User: The target is an HTH hxlR-type domain-containing protein from the TACK group of archaea, and the binder is a 64-residue minibinder. Here are the two starting sequences.
Target: MKRVLQEDEICLCALKGTIDLVARKWSLFVLNVIGNNERLRFHEIMDMLEGVSPTTLTETLDKLVTLGLIKRDSYLETPPRVEYSLTAQGSELRAAIHPLLMWAAKKDPAKGRDPGCPVFARVAICP
Starting binder: SVEEILEYLEDLAEARRQSRRYIIERMEDEEIRDNTLRWIDEIYDDLEEELRRELREAIEEENN

Modelled complex:
Amino acid sequence: MKRVLQEDEICLCALKGTIDLVARKWSLFVLNVIGNNERLRFHEIMDMLEGVSPTTLTETLDKLVTLGLIKRDSYLETPPRVEYSLTAQGSELRAAIHPLLMWAAKKDPAKGRDPGCPVFARVAICP
Amino acid sequence: SVEEILEYLEDLAEARRQSRRYIIERMEDEEIRDNTLRWIDEIYDDLEEELRRELREAIEEENN
Repeated sequence: MKRVLQEDEICLCALKGTIDLVARKWSLFVLNVIGNNERLRFHEIMDMLEGVSPTTLTETLDKLVTLGLIKRDSYLETPPRVEYSLTAQGSELRAAIHPLLMWAAKKDPAKGRDPGCPVFARVAICP
Repeated sequence: SVEEILEYLEDLAEARRQSRRYIIERMEDEEIRDNTLRWIDEIYDDLEEELRRELREAIEEENN
């Protein structure tokens, strides 16, 4: 069940129109989606980020791992299971972008609260 | 309007200061901290560039 938005929760939809021109938009979305869900597989992330290509997502995840912001864990199964989660530094970065999200929500409040937004990093429950 | 865009630019600059302050105060690993500052500054720079483009367009419309 979705919960009412807490004070520090912002729907990433507020960034959709503005962030489309930002070279790093998928990094912000990926970081937030992983943070919201603790641990995710590649296809789960891709399903949550409507419109991202597998190539773009692979490059984004590789960059975030290299930056030390997320970690990739592999499990010996058949087939192998790979999961992504935030590092401590990734959690700090996610907190550090909160002023940006507040700015974006102020600029376009309707989009920041849109429950039908298809680009859900599910940072916040949209009422 | 020109006035609204100028306000957005001022607010964006304040948001950048808050984000950078958070990173500087909390991230202890120098290499990760410096890379993270560079990364977030690039995001803010892209947004400022877009707002400046919108500002130029708004000024041109008001001069018609």
What does the site look like?

Reply: HxlR-type domains are typically found in DNA-binding transcription regulators. The site here is a mostly nonpolar surface, with Leu28, Leu93, Ala96, Ile97, Pro99, Leu100 and Trp103 of the target, edged by charge: basic Arg24, Lys106 and Lys107, and acidic Glu92 and Asp20. The binder lays two helices on it, joined by a loop near its Met27. Every structure and outcome we discuss is computed; nothing has been measured in an assay, so real binding is unknown.

User: Step one makes N35D/I40M, both on the binder's second helix. What happens?

Reply: Computed binding is essentially unchanged, so the starting design stays the reference. Asn35 and Ile40 make only marginal contact in the reference. Asp35 settles against the target's Leu67, and Met40 reaches Leu93 and Ile97, while the binder's Met27 lets go of Leu93. That loss may offset the longer methionine's gain.

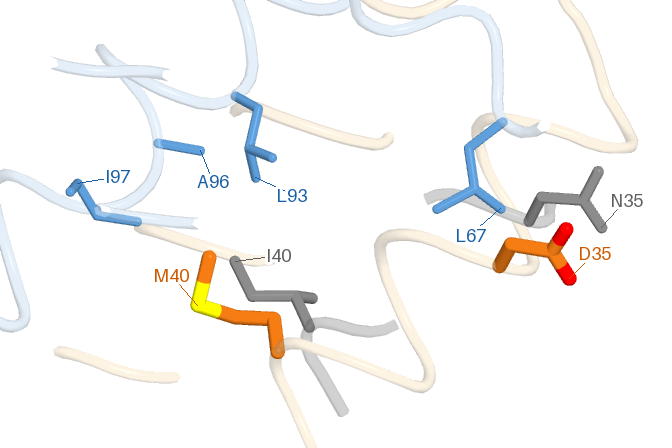
I40M and N35D near target Leu67, Leu93, Ala96 and Ile97, with the old side chains gray, the new ones orange and the target's residues blue. In every panel, a dashed line is a polar contact in that particular model; the text counts only contacts that most of the models share.

User: From the same reference, D11P/E42L removes an acid from each helix. Does the charge matter?

Reply: The pair is predicted to be tolerated, with no real change, and the reference stands. Asp11 pairs with the target's Lys106 and Glu42 with its Arg24; both salt bridges go. Leu42 still covers Arg24, and Glu54 of the binder picks up a salt bridge with Lys107, which possibly compensates for some of the lost charge pairing.

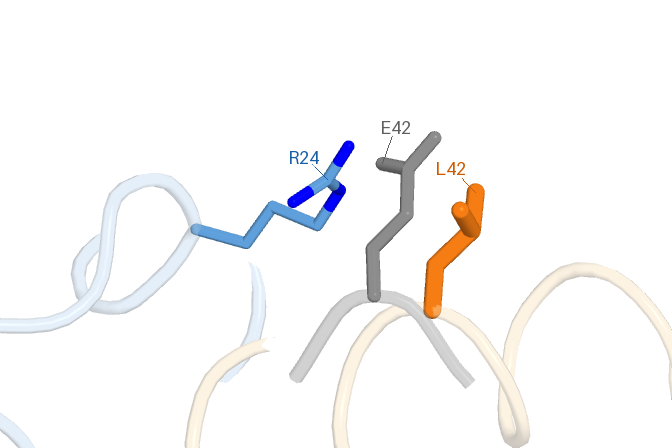
E42L beside target Arg24.

User: Next is I32L/Y44I/L47S, three positions on helix 2. How does it fare?

Reply: It comes out behind in the prediction and is dropped. Leu32 keeps Gln89 and adds Leu69, but Ile44 nearly loses Leu100, which Tyr44 covers. Leu47 touches Thr18, Val22, Leu100 and Trp103; Ser47 keeps only Trp103. A small polar serine probably suits this greasy spot poorly, though the three mutations can't be separated.

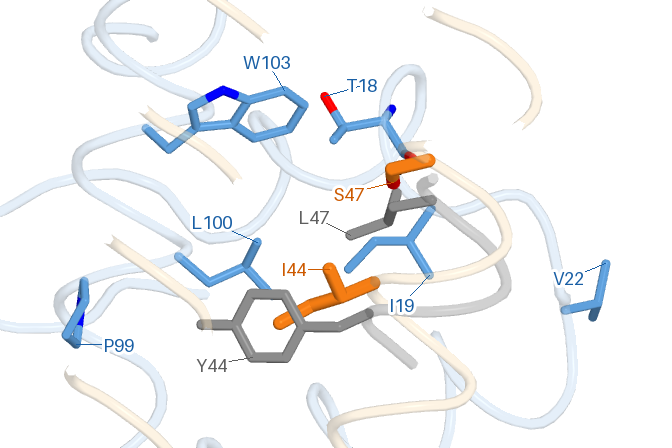
L47S and Y44I near target Thr18, Ile19, Val22, Pro99, Leu100 and Trp103.

User: Still from the starting design, W39F/E42D trims two helix 2 side chains. Is smaller better or worse here?

Reply: The pair is predicted to improve binding, and both mutations are carried into the new reference. Trp39 lies on Arg24, Ser27, Leu28 and Leu93; Phe39 keeps all but Arg24. Asp42 holds the same salt bridge with Arg24 as Glu42. The contacts don't really explain the gain, since few are added; perhaps the smaller aromatic ring simply fits more easily.

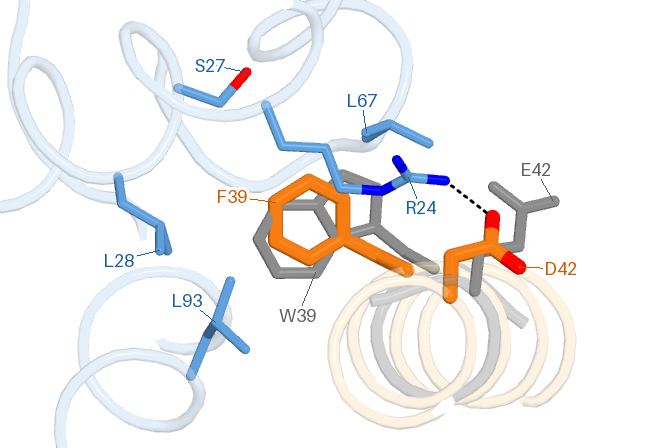
W39F and E42D near target Arg24, Ser27, Leu28, Leu67 and Leu93.

User: On that reference, A15L/R26E/D42V enlarges one residue and alters two charged ones. What follows?

Reply: The modelled interaction gets weaker, so the reference is kept. Leu15 extends from Pro99 to Leu100 and Trp103, but nearby Asp11 loses its salt bridge with Lys106 and Gln18 leaves Pro99. Arg26 pairs with the target's Glu92, whereas Glu26 puts two negative charges close together, a likely penalty. Val42 still touches Arg24 but can't pair with it.

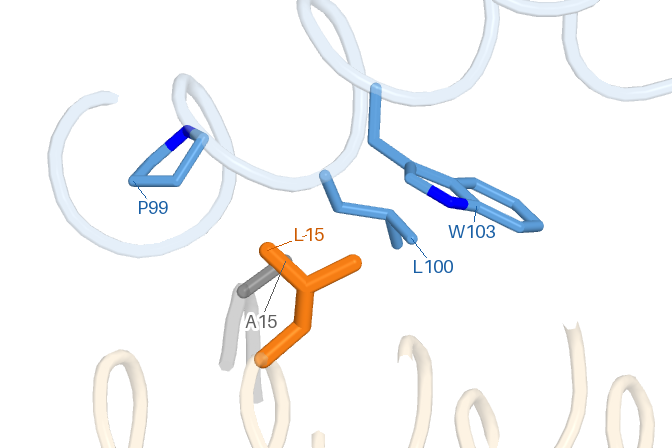
A15L near target Pro99, Leu100 and Trp103.

User: Y8I/F39V swaps an aromatic for an aliphatic on each helix. Can the site do without the rings?

Reply: Computed binding goes down sharply, and neither mutation is kept. Ile8 holds on to the backbone hydrogen bond with Trp103 and touches both Trp103 and Lys107, so its contacts look intact. Phe39 covers Ser27, Leu28 and Leu93, while Val39 reaches only Leu93. The smaller valine probably leaves that patch underfilled, although the pair was tested together.

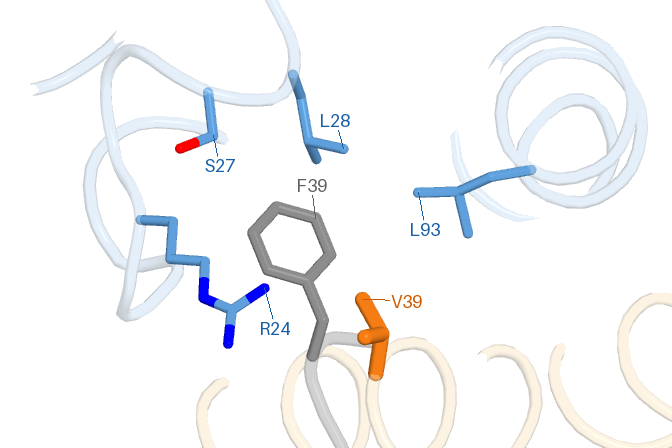
F39V near target Arg24, Ser27, Leu28 and Leu93.

User: Y22G/I40V/L47A shrinks three side chains at once. How costly is that?

Reply: Not measurably: the prediction puts it level with the reference, which doesn't change. Tyr22 hydrogen-bonds to Glu92 and rests on Ala95 and Ala96, and Gly22 has no steady contact. Val40 all but loses Ile97, and Ala47 gives up most of Leu47's hold on Thr18, Ile19 and Trp103. The contact losses would suggest a worse result, so they don't explain this one.

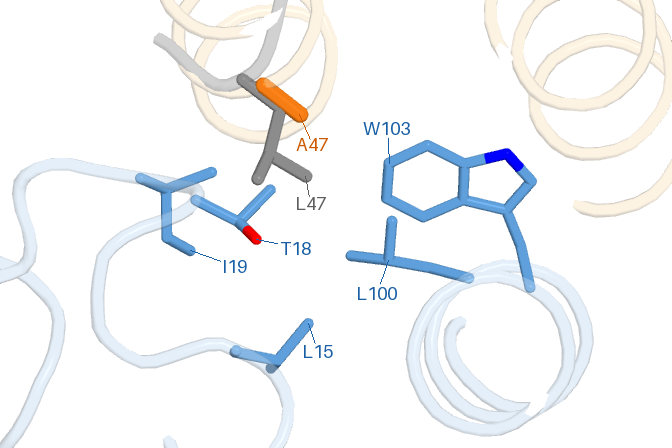
L47A near target Leu15, Thr18, Ile19, Leu100 and Trp103.

User: Y22L/I23L/L51D makes two leucines on helix 1 and puts an acid on helix 2. Where does it land?

Reply: It comes out ahead in the prediction, and all three mutations join the reference. Leu22 gives up Tyr22's hydrogen bond with Glu92 and sits on Ala96 and Pro99. Leu23 keeps Ala96 and adds Glu92. Leu51 touches Trp103; Asp51 instead forms a salt bridge with Lys107. Opposite charges there may help, but no single mutation can claim the gain.

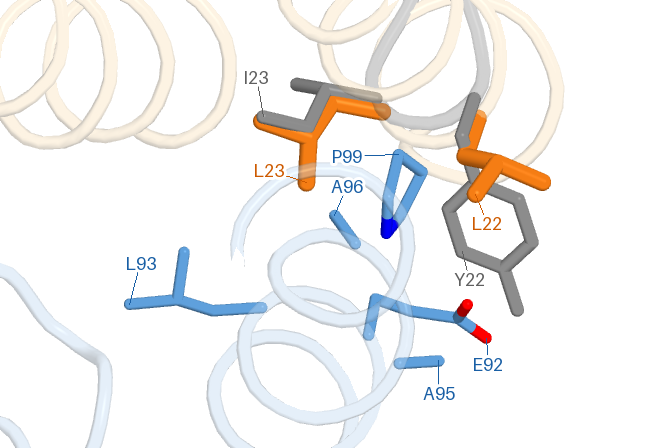
Y22L and I23L near target Glu92, Leu93, Ala95, Ala96 and Pro99.

User: From this newer reference, D11Y/L22H brings two rings to helix 1. Does the surface take them?

Reply: The pair is predicted to be severely damaging, and the reference holds. Before the change, Asp11 pairs with Lys106 and Leu22 lies on Ala96 and Pro99. Afterwards the model gives no reliable placement, so there are no new contacts to interpret. Polar histidine in place of leucine on a nonpolar patch is one plausible cause.

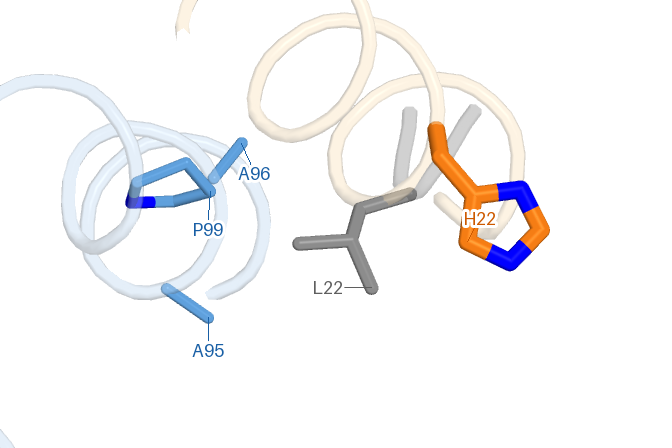
L22H laid onto the earlier design's pose, near target Ala95, Ala96 and Pro99.

User: L47F/D51L puts a ring at 47 and restores the original leucine at 51. Better or worse?

Reply: Worse: the modelled interaction weakens, and both are discarded. Phe47 keeps Leu15, Leu100 and Trp103 and swaps Leu21 for Ile19. Leu51 returns to Trp103 but gives up the salt bridge with Lys107, and Glu54 loses its own. Losing two charge pairs at one lysine is a reasonable suspect.

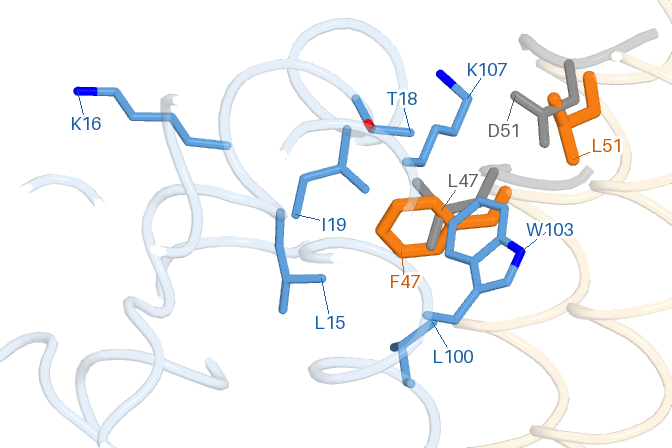
L47F and D51L near target Leu15, Lys16, Thr18, Ile19, Leu100, Trp103 and Lys107.

User: What if Asp51 stays and the mutations are I32T/L47F?

Reply: That also is predicted to impair binding, so the reference remains. Thr32 still touches Gln89, as Ile32 does. Phe47 keeps Leu15, Leu100 and Trp103 but drops Leu21, while Leu23 leaves Glu92 and Phe39 leaves Leu28. The bulkier ring may disturb its surroundings, though Thr32 could contribute too.

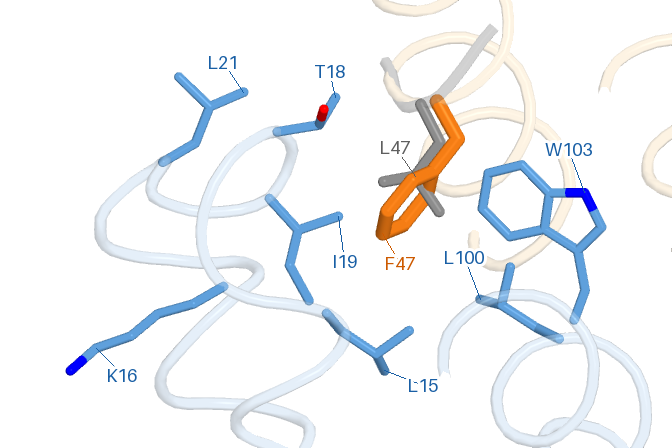
L47F near target Leu15, Lys16, Thr18, Ile19, Leu21, Leu100 and Trp103.

User: And all three together, I32T/L47F/D51L?

Reply: Computed binding again falls below the reference, and nothing is carried forward. Thr32 stays on Gln89, Phe47 trades Leu21 for Ile19, and Leu51 touches Trp103. The salt bridges from Asp51 and Glu54 to Lys107 both vanish, and Ile43 loses Leu21. Lost charge pairing may contribute, but the previous step falls short with Asp51 in place.

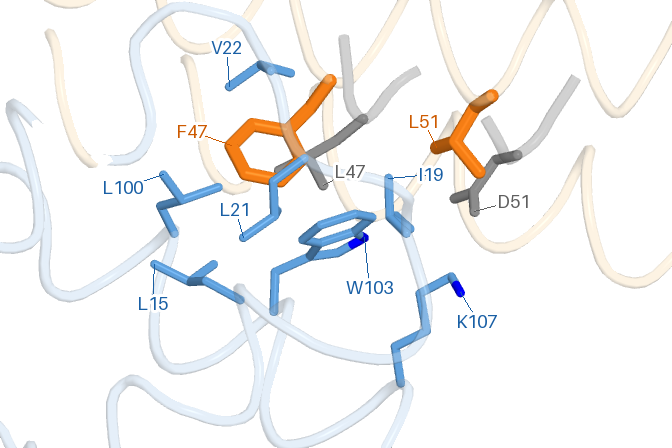
L47F and D51L near target Leu15, Ile19, Leu21, Val22, Leu100, Trp103 and Lys107.

User: Y8W/L22T changes two helix 1 positions. Would a larger ring at 8 be welcome?

Reply: The combination falls far behind in the prediction and is rejected. Tyr8 offers a backbone hydrogen bond to Trp103 and covers Lys107, and Leu22 sits on Ala96 and Pro99. The variant has no trustworthy pose, so its contacts can't say which change hurts. Threonine is smaller and more polar than leucine, which may suit the nonpolar patch less.

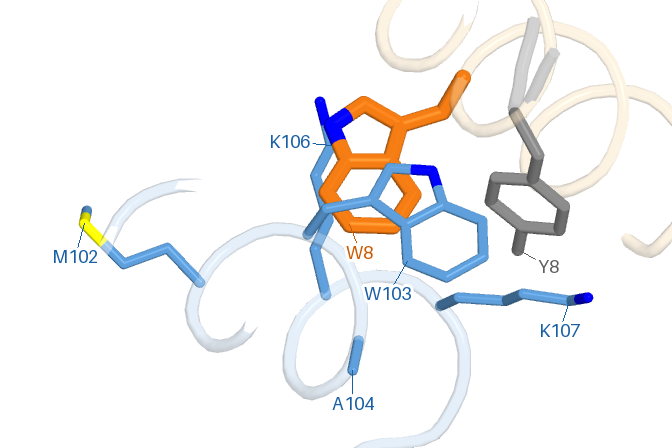
Y8W laid onto the earlier design's pose, near target Met102, Trp103, Ala104, Lys106 and Lys107.

User: R26V/I43M removes a positive charge and lengthens a nonpolar side chain. What does that do?

Reply: It is predicted to impair binding, and the reference stays put. Val26 still touches Glu92 but has no charge to pair with it, a likely cost. Ile43 spans Leu21, Arg24 and Leu28; Met43 keeps only Leu28. Either change could be responsible.

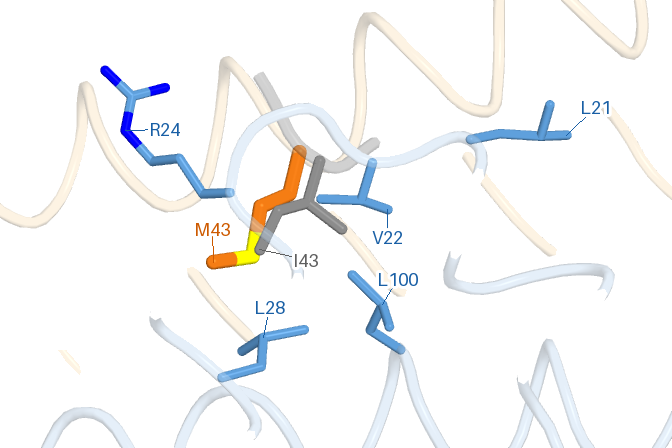
I43M near target Leu21, Val22, Arg24, Leu28 and Leu100.

User: A15L returns, now as A15L/D46T. Does it behave differently here?

Reply: This pair is predicted to be strongly damaging, so it isn't adopted. Leu15 again gains Leu100 and Trp103, and again Asp11 loses Lys106 and Gln18 loses Pro99. Asp46 pairs with Arg24, though it also sits near the like-charged Asp20; Thr46 has no steady contact. The larger leucine perhaps crowds its neighbours, while the lost salt bridge may add to the harm.

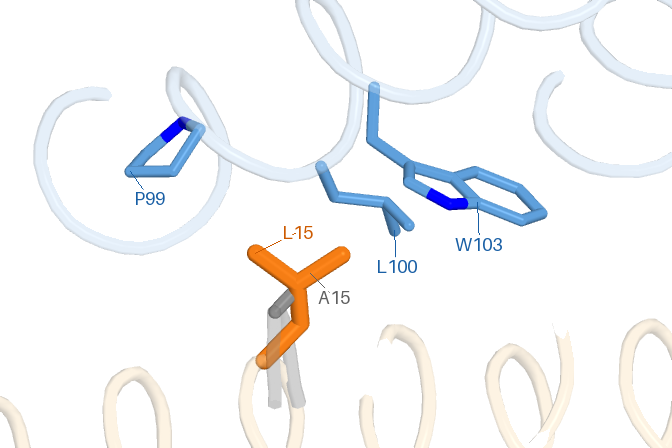
A15L near target Pro99, Leu100 and Trp103.

User: D11Y/R26H/L47F combines two rings with a histidine. How does that turn out?

Reply: It trails the reference in the prediction and is set aside. Tyr11 rests on Trp103 and Lys106 in place of the salt bridge, and Phe47 keeps every contact of Leu47 while adding Ile19. His26 touches Glu92 without the salt bridge, which may be a weakness. Elsewhere Leu23, Phe39 and Ile40 each lose a contact.

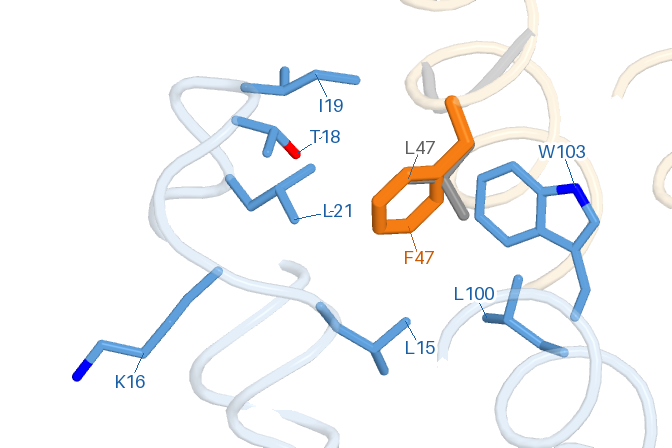
L47F near target Leu15, Lys16, Thr18, Ile19, Leu21, Leu100 and Trp103.

User: A15G/I40V is a gentle-looking trim on both helices. Is it harmless?

Reply: No, computed binding drops a long way, and the reference survives. Ala15 sits on Pro99, and Ile40 on Leu93, Ala96 and Ile97. No dependable pose emerges for the variant, so the contacts leave the drop unexplained. Glycine tends to loosen helices, which could matter, whereas I40V is tolerated in an earlier combination.

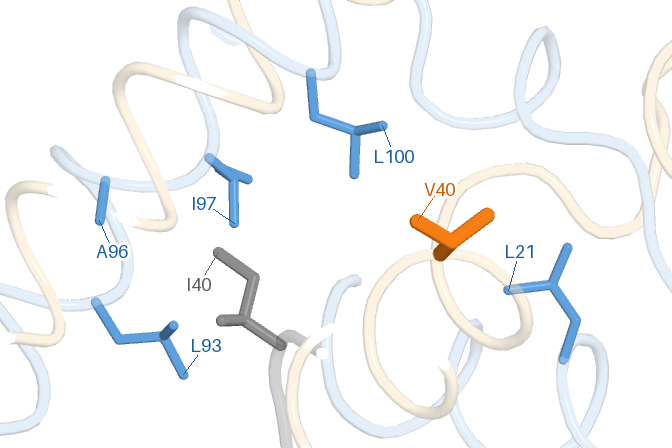
I40V laid onto the earlier design's pose, near target Leu21, Leu93, Ala96, Ile97 and Leu100.

User: D11V/L12Y/D42E alters two neighbours on helix 1 and brings back the original glutamate at 42. What then?

Reply: The prediction is much poorer, and none of the three is kept. Asp11 pairs with Lys106, Leu12 covers Trp103 and Asp42 pairs with Arg24, but the variant can't be placed reliably. Glu42 makes the same salt bridge in the starting design, so charge at 42 is an unlikely culprit; Tyr12's extra bulk is one possibility.

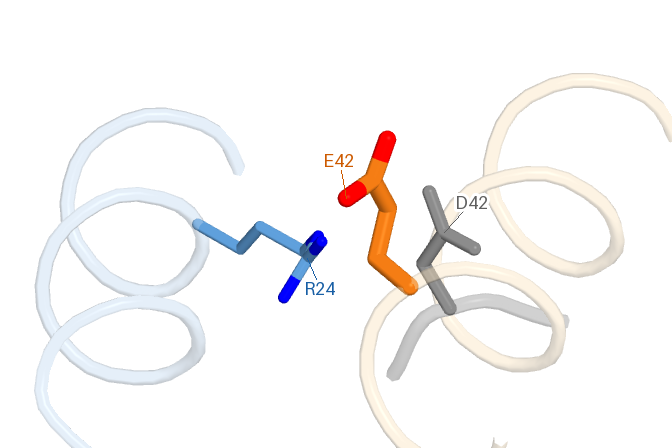
D42E laid onto the earlier design's pose, near target Arg24.

User: Q18N/R26K/Y44Q makes three fairly conservative-looking swaps. Does similarity protect the design?

Reply: It doesn't: the modelled interaction becomes far weaker, and the reference is unchanged. Gln18 touches Pro99, Arg26 pairs with Glu92, and Tyr44 covers Leu100 while its side chain hydrogen-bonds to that residue's backbone. With no credible pose, the new contacts are unknown. Losing the aromatic ring at 44 may hurt, but the three can't be untangled.

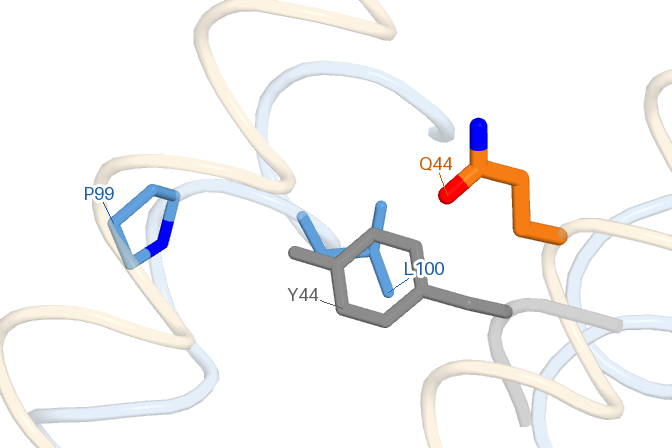
Y44Q near target Pro99 and Leu100.

User: Which design is best overall, then?

Reply: The one carrying W39F/E42D and Y22L/I23L/L51D, which is predicted to bind far better than the starting design.
Best design: SVEEILEYLEDLAEARRQSRRLLIERMEDEEIRDNTLRFIDDIYDDLEEEDRRELREAIEEENN

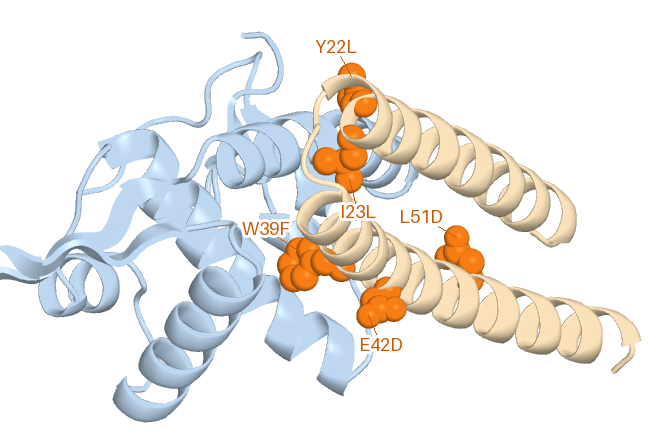
The whole complex, with the target pale blue, the binder pale orange and the side chains that differ from the start as orange spheres.

User: What does this target want from a binder?

Reply: The predictions favor a nonpolar core with charges matched around it. On helix 1, leucine at 22 suits Ala96 and Pro99; histidine and threonine there appear only in badly losing combinations. Position 15 seems to want alanine, since leucine and glycine both accompany losses. Tyr8 and Leu12 cover the Trp103 and Lys107 end and are best left alone, though no mutation there is tested singly.

On helix 2, phenylalanine at 39 looks well sized for Ser27, Leu28 and Leu93, with valine apparently too small. Tyr44 on Leu100 and Ile43 across Leu21, Arg24 and Leu28 are worth keeping. Leucine is the safest choice at 47: phenylalanine never helps and serine accompanies a loss, yet alanine is tolerated in one combination.

For charge, the predictions favor arginine at 26 facing Glu92, and acids at 42 and 46 facing Arg24 and at 51 facing Lys107. Asp11 facing Lys106 is useful but perhaps not essential, because proline is tolerated there alongside E42L. What to avoid is a negative charge beside Glu92, polar side chains on the Ala96 and Pro99 patch, and extra bulk at 15. As most mutations are tested in groups, these remain leanings rather than rules.